The binder covered a patch of loops on a pentapeptide repeat-containing protein from Actinomycetota, where exposed tyrosines, a leucine and a phenylalanine lay among histidines, asparagines and charged side chains. All structures and binding effects described here were inferred by computation, not observed experimentally.

Target sequence, possibly one domain of the protein: MNVNGYKIESGADLQKANLKHAYLKGAELSGANLSGANLVLANLFEADLSNSNLTSAILDHADLSEADLSEADLTGANLHNSYLRHTHMIFCNLTGAVLDHADLSHADLTGANLTGAVMTGANMTGVELTGATMPDGSLHD

Starting minibinder, 80 residues: MESRRERARRIAREEIERMREEIREVLERRYTEEEIIEILIAALVDGDYDALIEMAEKLPIDQSYPVMRIAQRVYERLLE

The binder met this surface with helix 3, helix 4 and the loop between them. Each mutant was built on and compared with the baseline, meaning the best design up to that point.

## Mutant 1: I53V

In the presence of I53V, predicted binding to the target appeared diminished. Binder Ile53, on helix 3, had rested against target Leu41 and His61, whereas valine only grazed them. Valine keeps the branched shape but is a carbon shorter, so the cost probably came from reduced reach. The starting design remained the baseline.

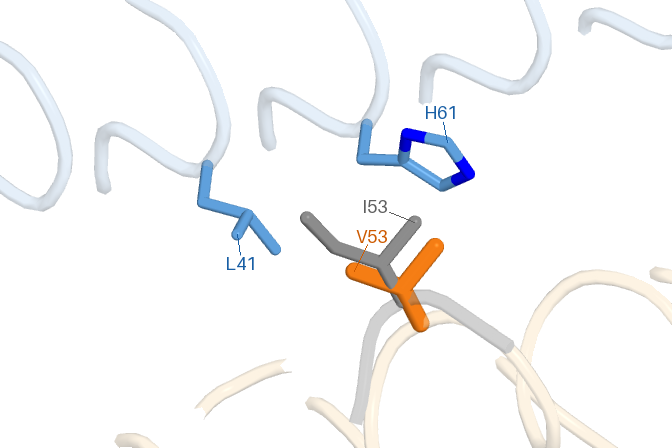
I53V beside target Leu41 and His61, with the old side chain gray, the new one orange and target residues blue. The close-ups each come from a single predicted structure, whose polar contacts are dashed; the text follows the consensus of the predictions, so the two can differ.

## Mutant 2: I53E/I61P

Per the model, I53E/I61P probably impaired recognition of the target severely. Binder Glu53 kept contact with target Leu41 and traded His61 for a salt bridge to Lys20 and a hydrogen bond to His21. In the binder's loop, Ile61 had packed against target Asn81, Tyr83 and Asp103, while proline only skimmed these and His101. The new polar bonds apparently could not offset the lost packing, and neither mutation was kept.

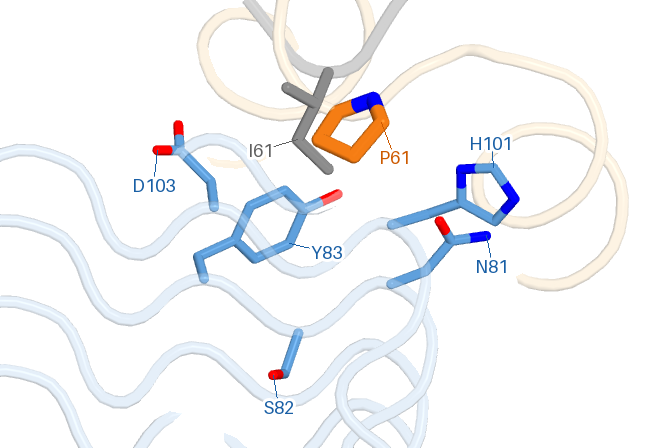
I61P near target Asn81, Tyr83, His101 and Asp103.

## Mutant 3: S64Y/Q72Y

Predicted engagement of the target by the S64Y/Q72Y variant waned sharply. On binder helix 4, Ser64 had hydrogen-bonded to target Tyr83, and Gln72 to target Asn43. The mutant could not be placed reliably and was discarded. Tyrosine may have been too bulky for either or both of these polar sites.

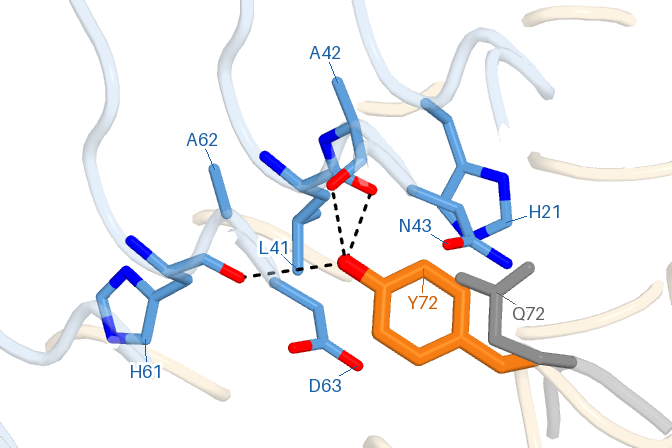
Q72Y with target residues including Asn43, His61 and Asp63.

## Mutant 4: Y49F/A56F

With Y49F/A56F, modelled binding appeared enhanced. On binder helix 3, Phe49 lay against target His21 and Leu41 as tyrosine had, suggesting that the hydroxyl was dispensable. Binder Phe56 retained the backbone hydrogen bond to target Asn81 and added packing against Leu41. Elsewhere, binder Gln72 moved its hydrogen bond from target Asn43 to Asp63, and binder Arg69 lost its salt bridge to that aspartate.

Fuller nonpolar cover of the leucine may have helped, although neither mutation was tested alone. Both entered the baseline.

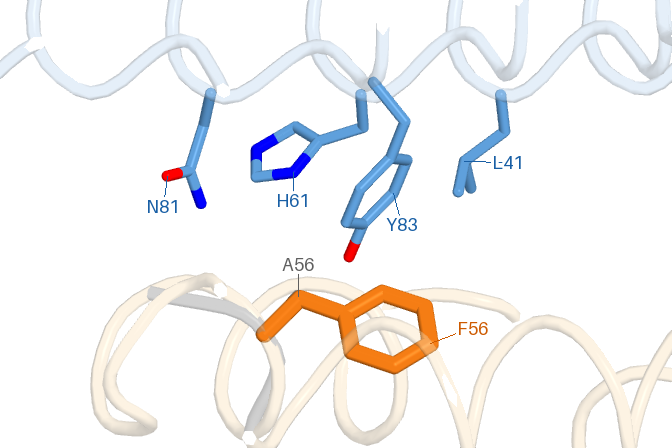
A56F among target Leu41, His61, Asn81 and Tyr83.

## Mutant 5: Q72M/Y75F

The model indicated that Q72M/Y75F probably impaired recognition greatly. Binder Gln72 had touched target Asn43 and hydrogen-bonded to Asp63, while binder Tyr75, further along helix 4, had leaned on target Tyr23. No dependable complex emerged, and the baseline stood. Methionine cannot replace the amide as a hydrogen-bond donor, though removing the tyrosine hydroxyl may also have mattered.

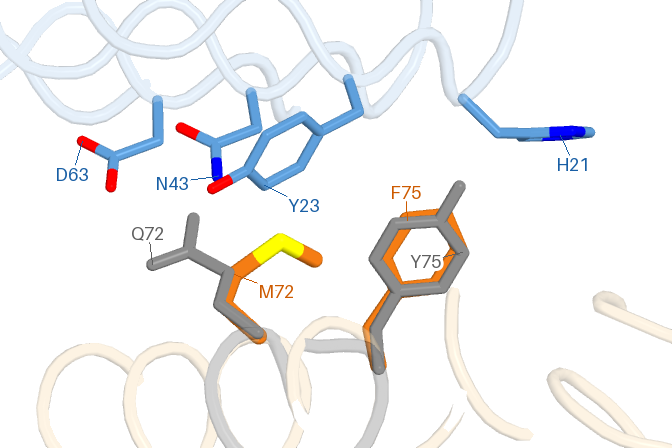
Q72M/Y75F laid onto the baseline pose, near target Tyr23, Asn43 and Asp63.

## Mutant 6: F49L/E76L

In the presence of F49L/E76L, computed binding appeared greatly diminished, with no trustworthy pose. The binder gave up both the Phe49 ring against target His21 and Leu41 and the Glu76 carboxylate on helix 4, which had hydrogen-bonded to target Tyr23 and paired with Lys25. Leucine can make neither polar bond, a plausible source of the loss. The pair was dropped.

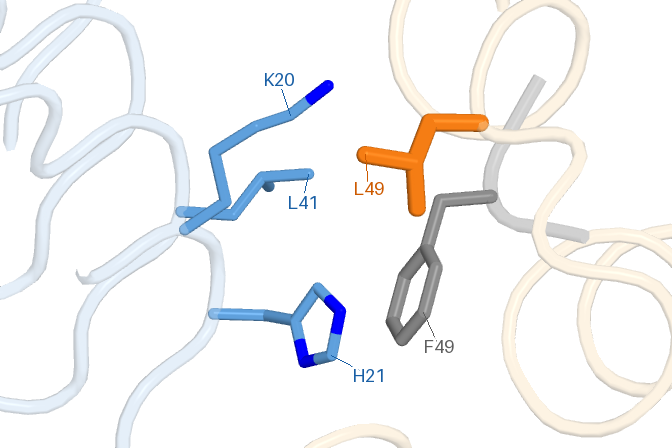
F49L beside target Lys20, His21 and Leu41.

## Mutant 7: S64F/Y75I

Per the model, S64F/Y75I probably damaged recognition heavily. Phenylalanine removed the binder hydroxyl that had bonded to target Tyr83, and isoleucine removed the ring that had met target Tyr23. The binding arrangement became uncertain, so crowding at binder position 64 and poorer packing at 75 remained only possible causes. The baseline was unchanged.

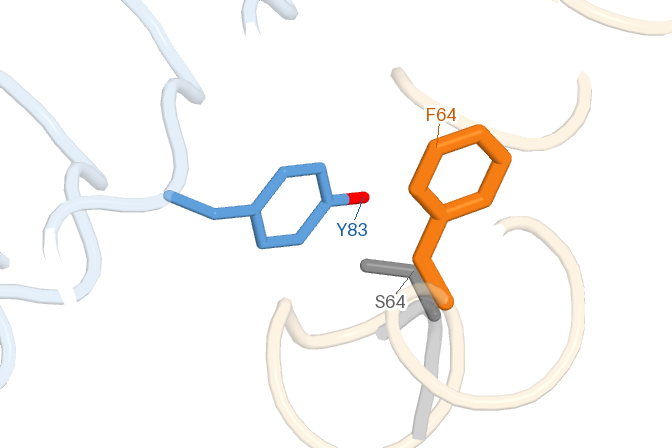
S64F superimposed on the baseline pose, next to target Tyr83.

## Mutant 8: I53E/Y65H

Modelled engagement by the I53E/Y65H variant fell steeply. Binder Ile53 had contacted target Leu41, while binder Tyr65, on helix 4, had spread across target Asp63, Tyr83 and Arg85 and hydrogen-bonded to Ser65. A charge beside the leucine and a shorter ring could each have hurt, but no credible pose was available to distinguish them. Neither mutation was retained.

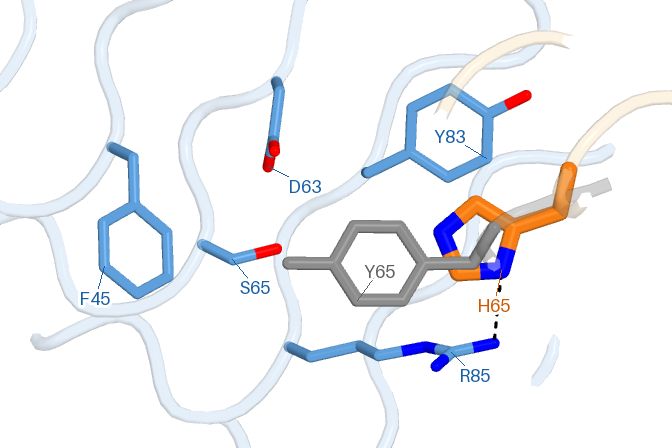
Y65H facing target Phe45, Asp63, Ser65, Tyr83 and Arg85.

## Mutant 9: F49T

With F49T, predicted binding appeared essentially unaffected. Binder Thr49 still contacted target His21 and Leu41 and added a hydrogen bond to Lys20, while binder Leu52 gained packing against target Leu41. These additions may have compensated for the missing ring, so this position did not seem to require an aromatic residue. Without a clear gain, the baseline kept Phe49.

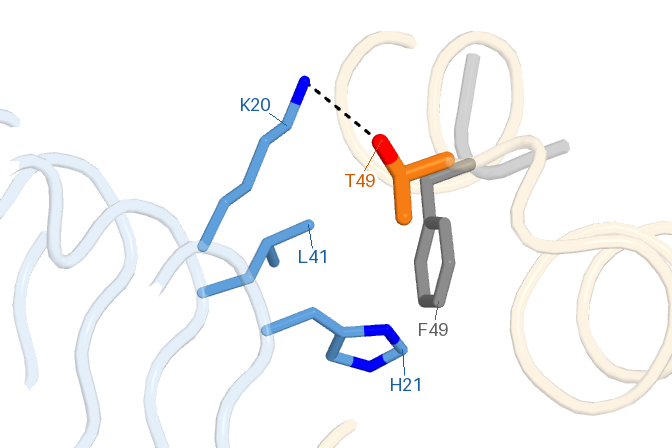
F49T alongside target Lys20, His21 and Leu41.

## Mutant 10: Y65I/Y75A

According to the model, Y65I/Y75A probably impaired recognition severely. Two binder tyrosines were lost, one from the target patch around Ser65, Tyr83 and Arg85, the other from target Tyr23. The smaller aliphatic replacements presumably could not span those surfaces, and isoleucine offered no hydroxyl. The mutant had no reliable placement and was set aside.

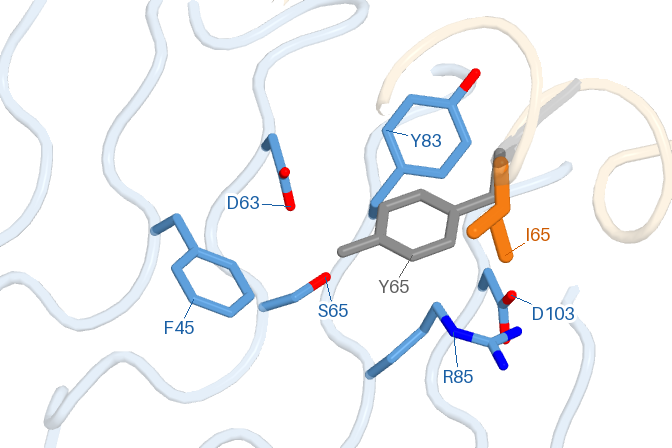
Y65I laid onto the baseline pose, near target Asp63, Ser65, Tyr83 and Arg85.

## Mutant 11: S64I

Computed engagement by the S64I variant waned drastically, leaving no convincing complex. This single mutation replaced the binder hydroxyl bonded to target Tyr83 with a larger, branched hydrocarbon. Together with the earlier tyrosine and phenylalanine mutants, it suggested a need for a small polar residue, although bulk and the lost bond could not be separated. Binder Ser64 stayed.

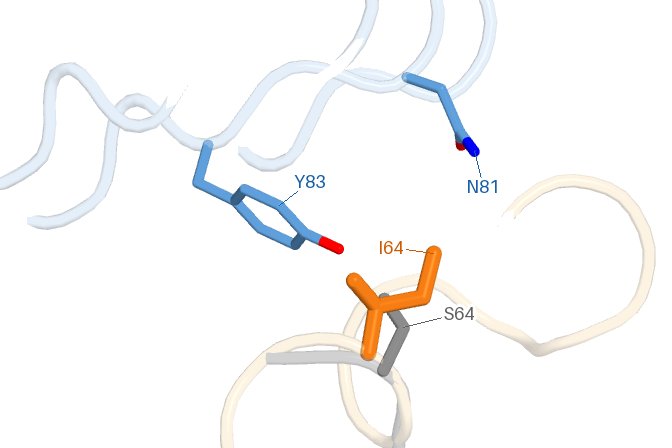
S64I overlaid on the baseline pose, beside target Asn81 and Tyr83.

## Mutant 12: I53H/F56S

In the presence of I53H/F56S, predicted binding appeared much diminished. Binder Ile53 and Phe56 had both covered target Leu41, and more polar replacements probably suited that leucine poorly. Serine could in principle have kept the backbone bond to target Asn81, but the pose was too uncertain to tell. The pair was rejected.

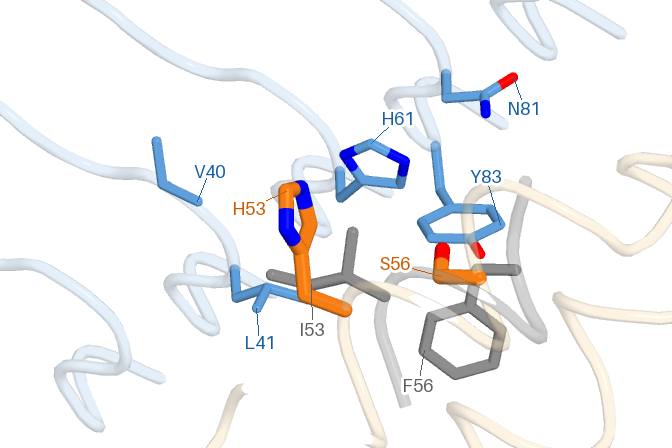
I53H/F56S around target Val40, Leu41, His61 and Asn81.

## Mutant 13: I61P/Q72D

Per the model, I61P/Q72D probably weakened recognition greatly, and no well-defined complex formed. Proline may again have thinned the binder loop's packing against target Asn81, Tyr83 and Asp103, or constrained its backbone. Binder Asp72 would also have brought a negative charge toward target Asp63, where glutamine had supplied a hydrogen bond. The baseline held.

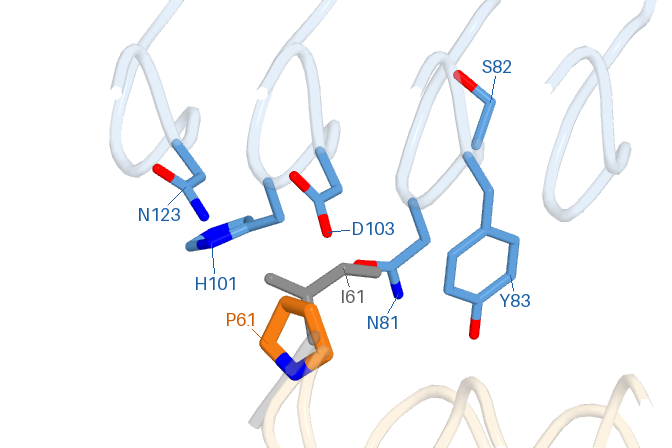
I61P with target residues including Asn81, Tyr83, Asp103 and Asn123.

## Mutant 14: R30H

Predicted engagement by the R30H variant intensified. Binder position 30 lay on helix 1, where neither arginine nor histidine made lasting contact with the target. At the interface, binder Ile61 gained packing against target His101, while binder Phe56 lost its contact with target Leu41. These shifts did not clearly explain the gain, which may have been indirect. R30H joined Y49F/A56F in the baseline.

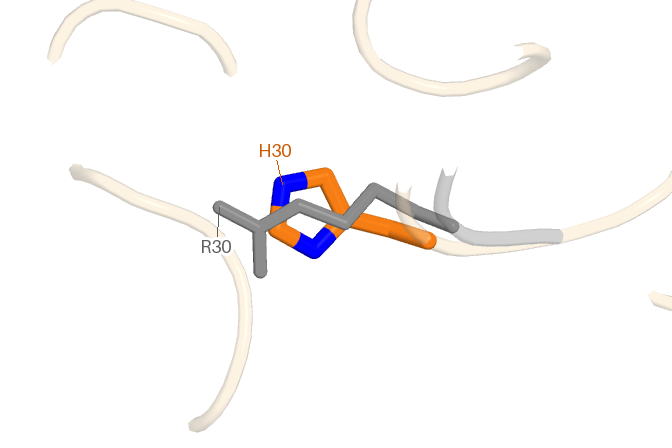
R30H, with no target residue near enough to draw.

## Mutant 15: Y65H/M68F

With Y65H/M68F, modelled binding appeared strongly diminished. In this baseline, binder Tyr65 had hydrogen-bonded to target Asp63 and Ser65 and shared target Tyr83 with binder Met68, a helical turn away. Histidine may have fallen short of the polar partners, and a rigid phenyl ring may have fitted less well than flexible methionine. The mutant lacked a dependable pose and was not kept.

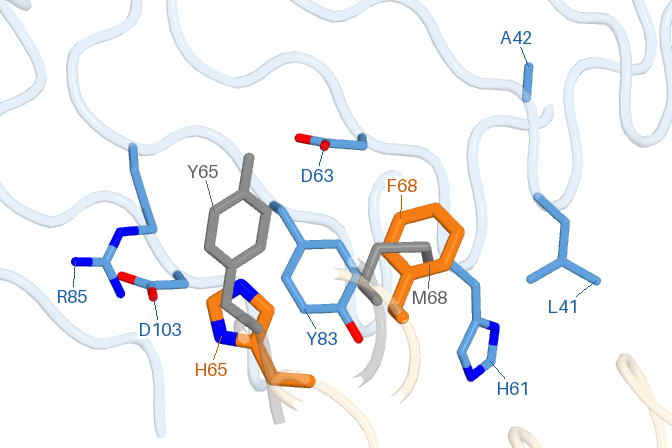
Y65H/M68F near target Asp63, Tyr83 and Arg85.

## Mutant 16: E57I

The model suggested that E57I probably impaired recognition severely. Binder Glu57, on helix 3, had lain against target His61 and His80 and hydrogen-bonded to both. A carboxylate can accept hydrogen bonds from histidine rings, whereas an isoleucine side chain cannot. This mutation alone left the binder without a reliable placement, pointing to Glu57 as a polar anchor. The glutamate was retained.

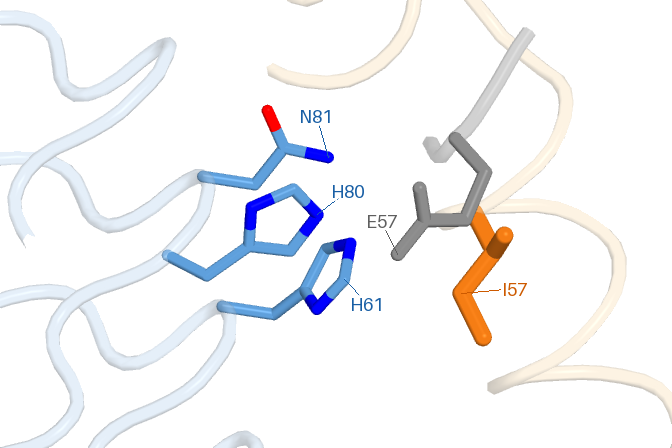
E57I opposite target His61, His80 and Asn81.

## Mutant 17: A51L/L79M

Computed engagement by the A51L/L79M variant strengthened. Neither binder position 51, on helix 3, nor 79, on helix 4, touched the target consistently before or after, so the contacts offered no explanation. Altered packing within the binder was one possibility, but neither mutation could be credited separately. Both were carried into the baseline.

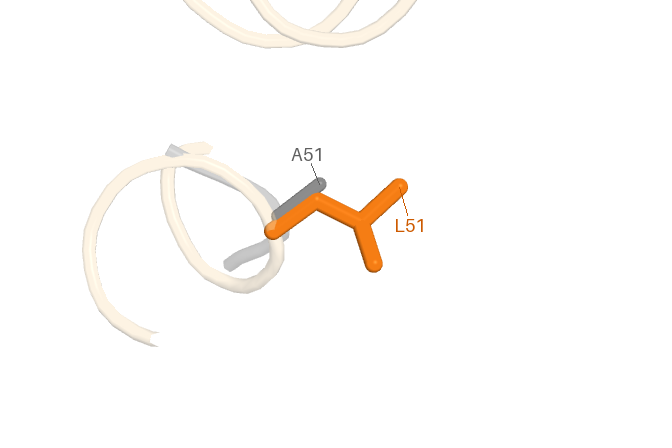
A51L, with no target residue close enough to show.

## The resulting design

The best design overall was R30H/Y49F/A51L/A56F/L79M, predicted to bind far better than the starting design, with a confidently modelled interface.

Final sequence: MESRRERARRIAREEIERMREEIREVLERHYTEEEIIEILIAALVDGDFDLLIEMFEKLPIDQSYPVMRIAQRVYERLME

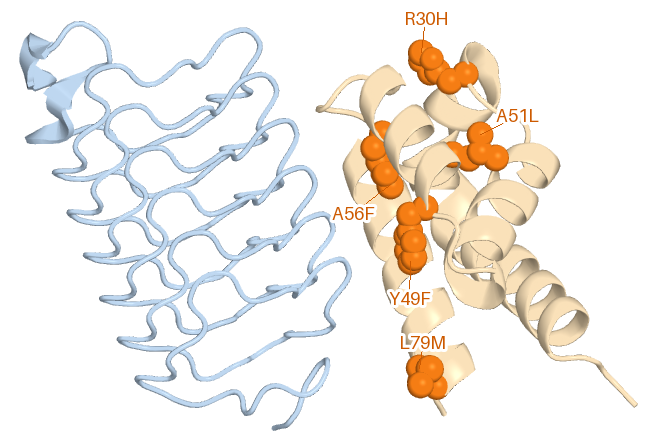
The whole final complex, with the target pale blue, the binder pale orange and side chains that differ from the start as orange spheres.

## What the predictions favored

On binder helix 3, the predictions favored nonpolar cover for target Leu41, supplied in the final design by Phe49, Leu52 and Ile53. Position 49 also accepted threonine, but position 53 preferred isoleucine over the shorter valine. Binder Phe56 held target Asn81 through its backbone, and Glu57 supplied a carboxylate for target His61 and His80. In the loop, binder Ile61 provided hydrophobic bulk against target Tyr83, His101 and Asp103.

On helix 4, the favored binder surrounded target Tyr83 with small, polar Ser64, aromatic Tyr65 and flexible Met68, with Tyr65 also bonding to target Asp63 and Ser65. Binder Gln72 offered an amide to that aspartate, and Arg69, never mutated, formed a salt bridge with it in the final complex. Binder Tyr75 and Glu76 met target Tyr23, with the glutamate also pairing with target Lys25.

The clearest things to avoid were a bulky nonpolar residue at binder position 64 and a nonpolar replacement for Glu57, each supported by a single mutation. Proline at 61, polar residues at 53 and replacements at 65, 68, 72, 75 or 76 were disfavored only in pairs, leaving their individual costs uncertain. Overall, the predictions favored preserving the polar anchors and the packing around them, with room for gains at positions 49 and 56 taken together and at sites without steady target contact.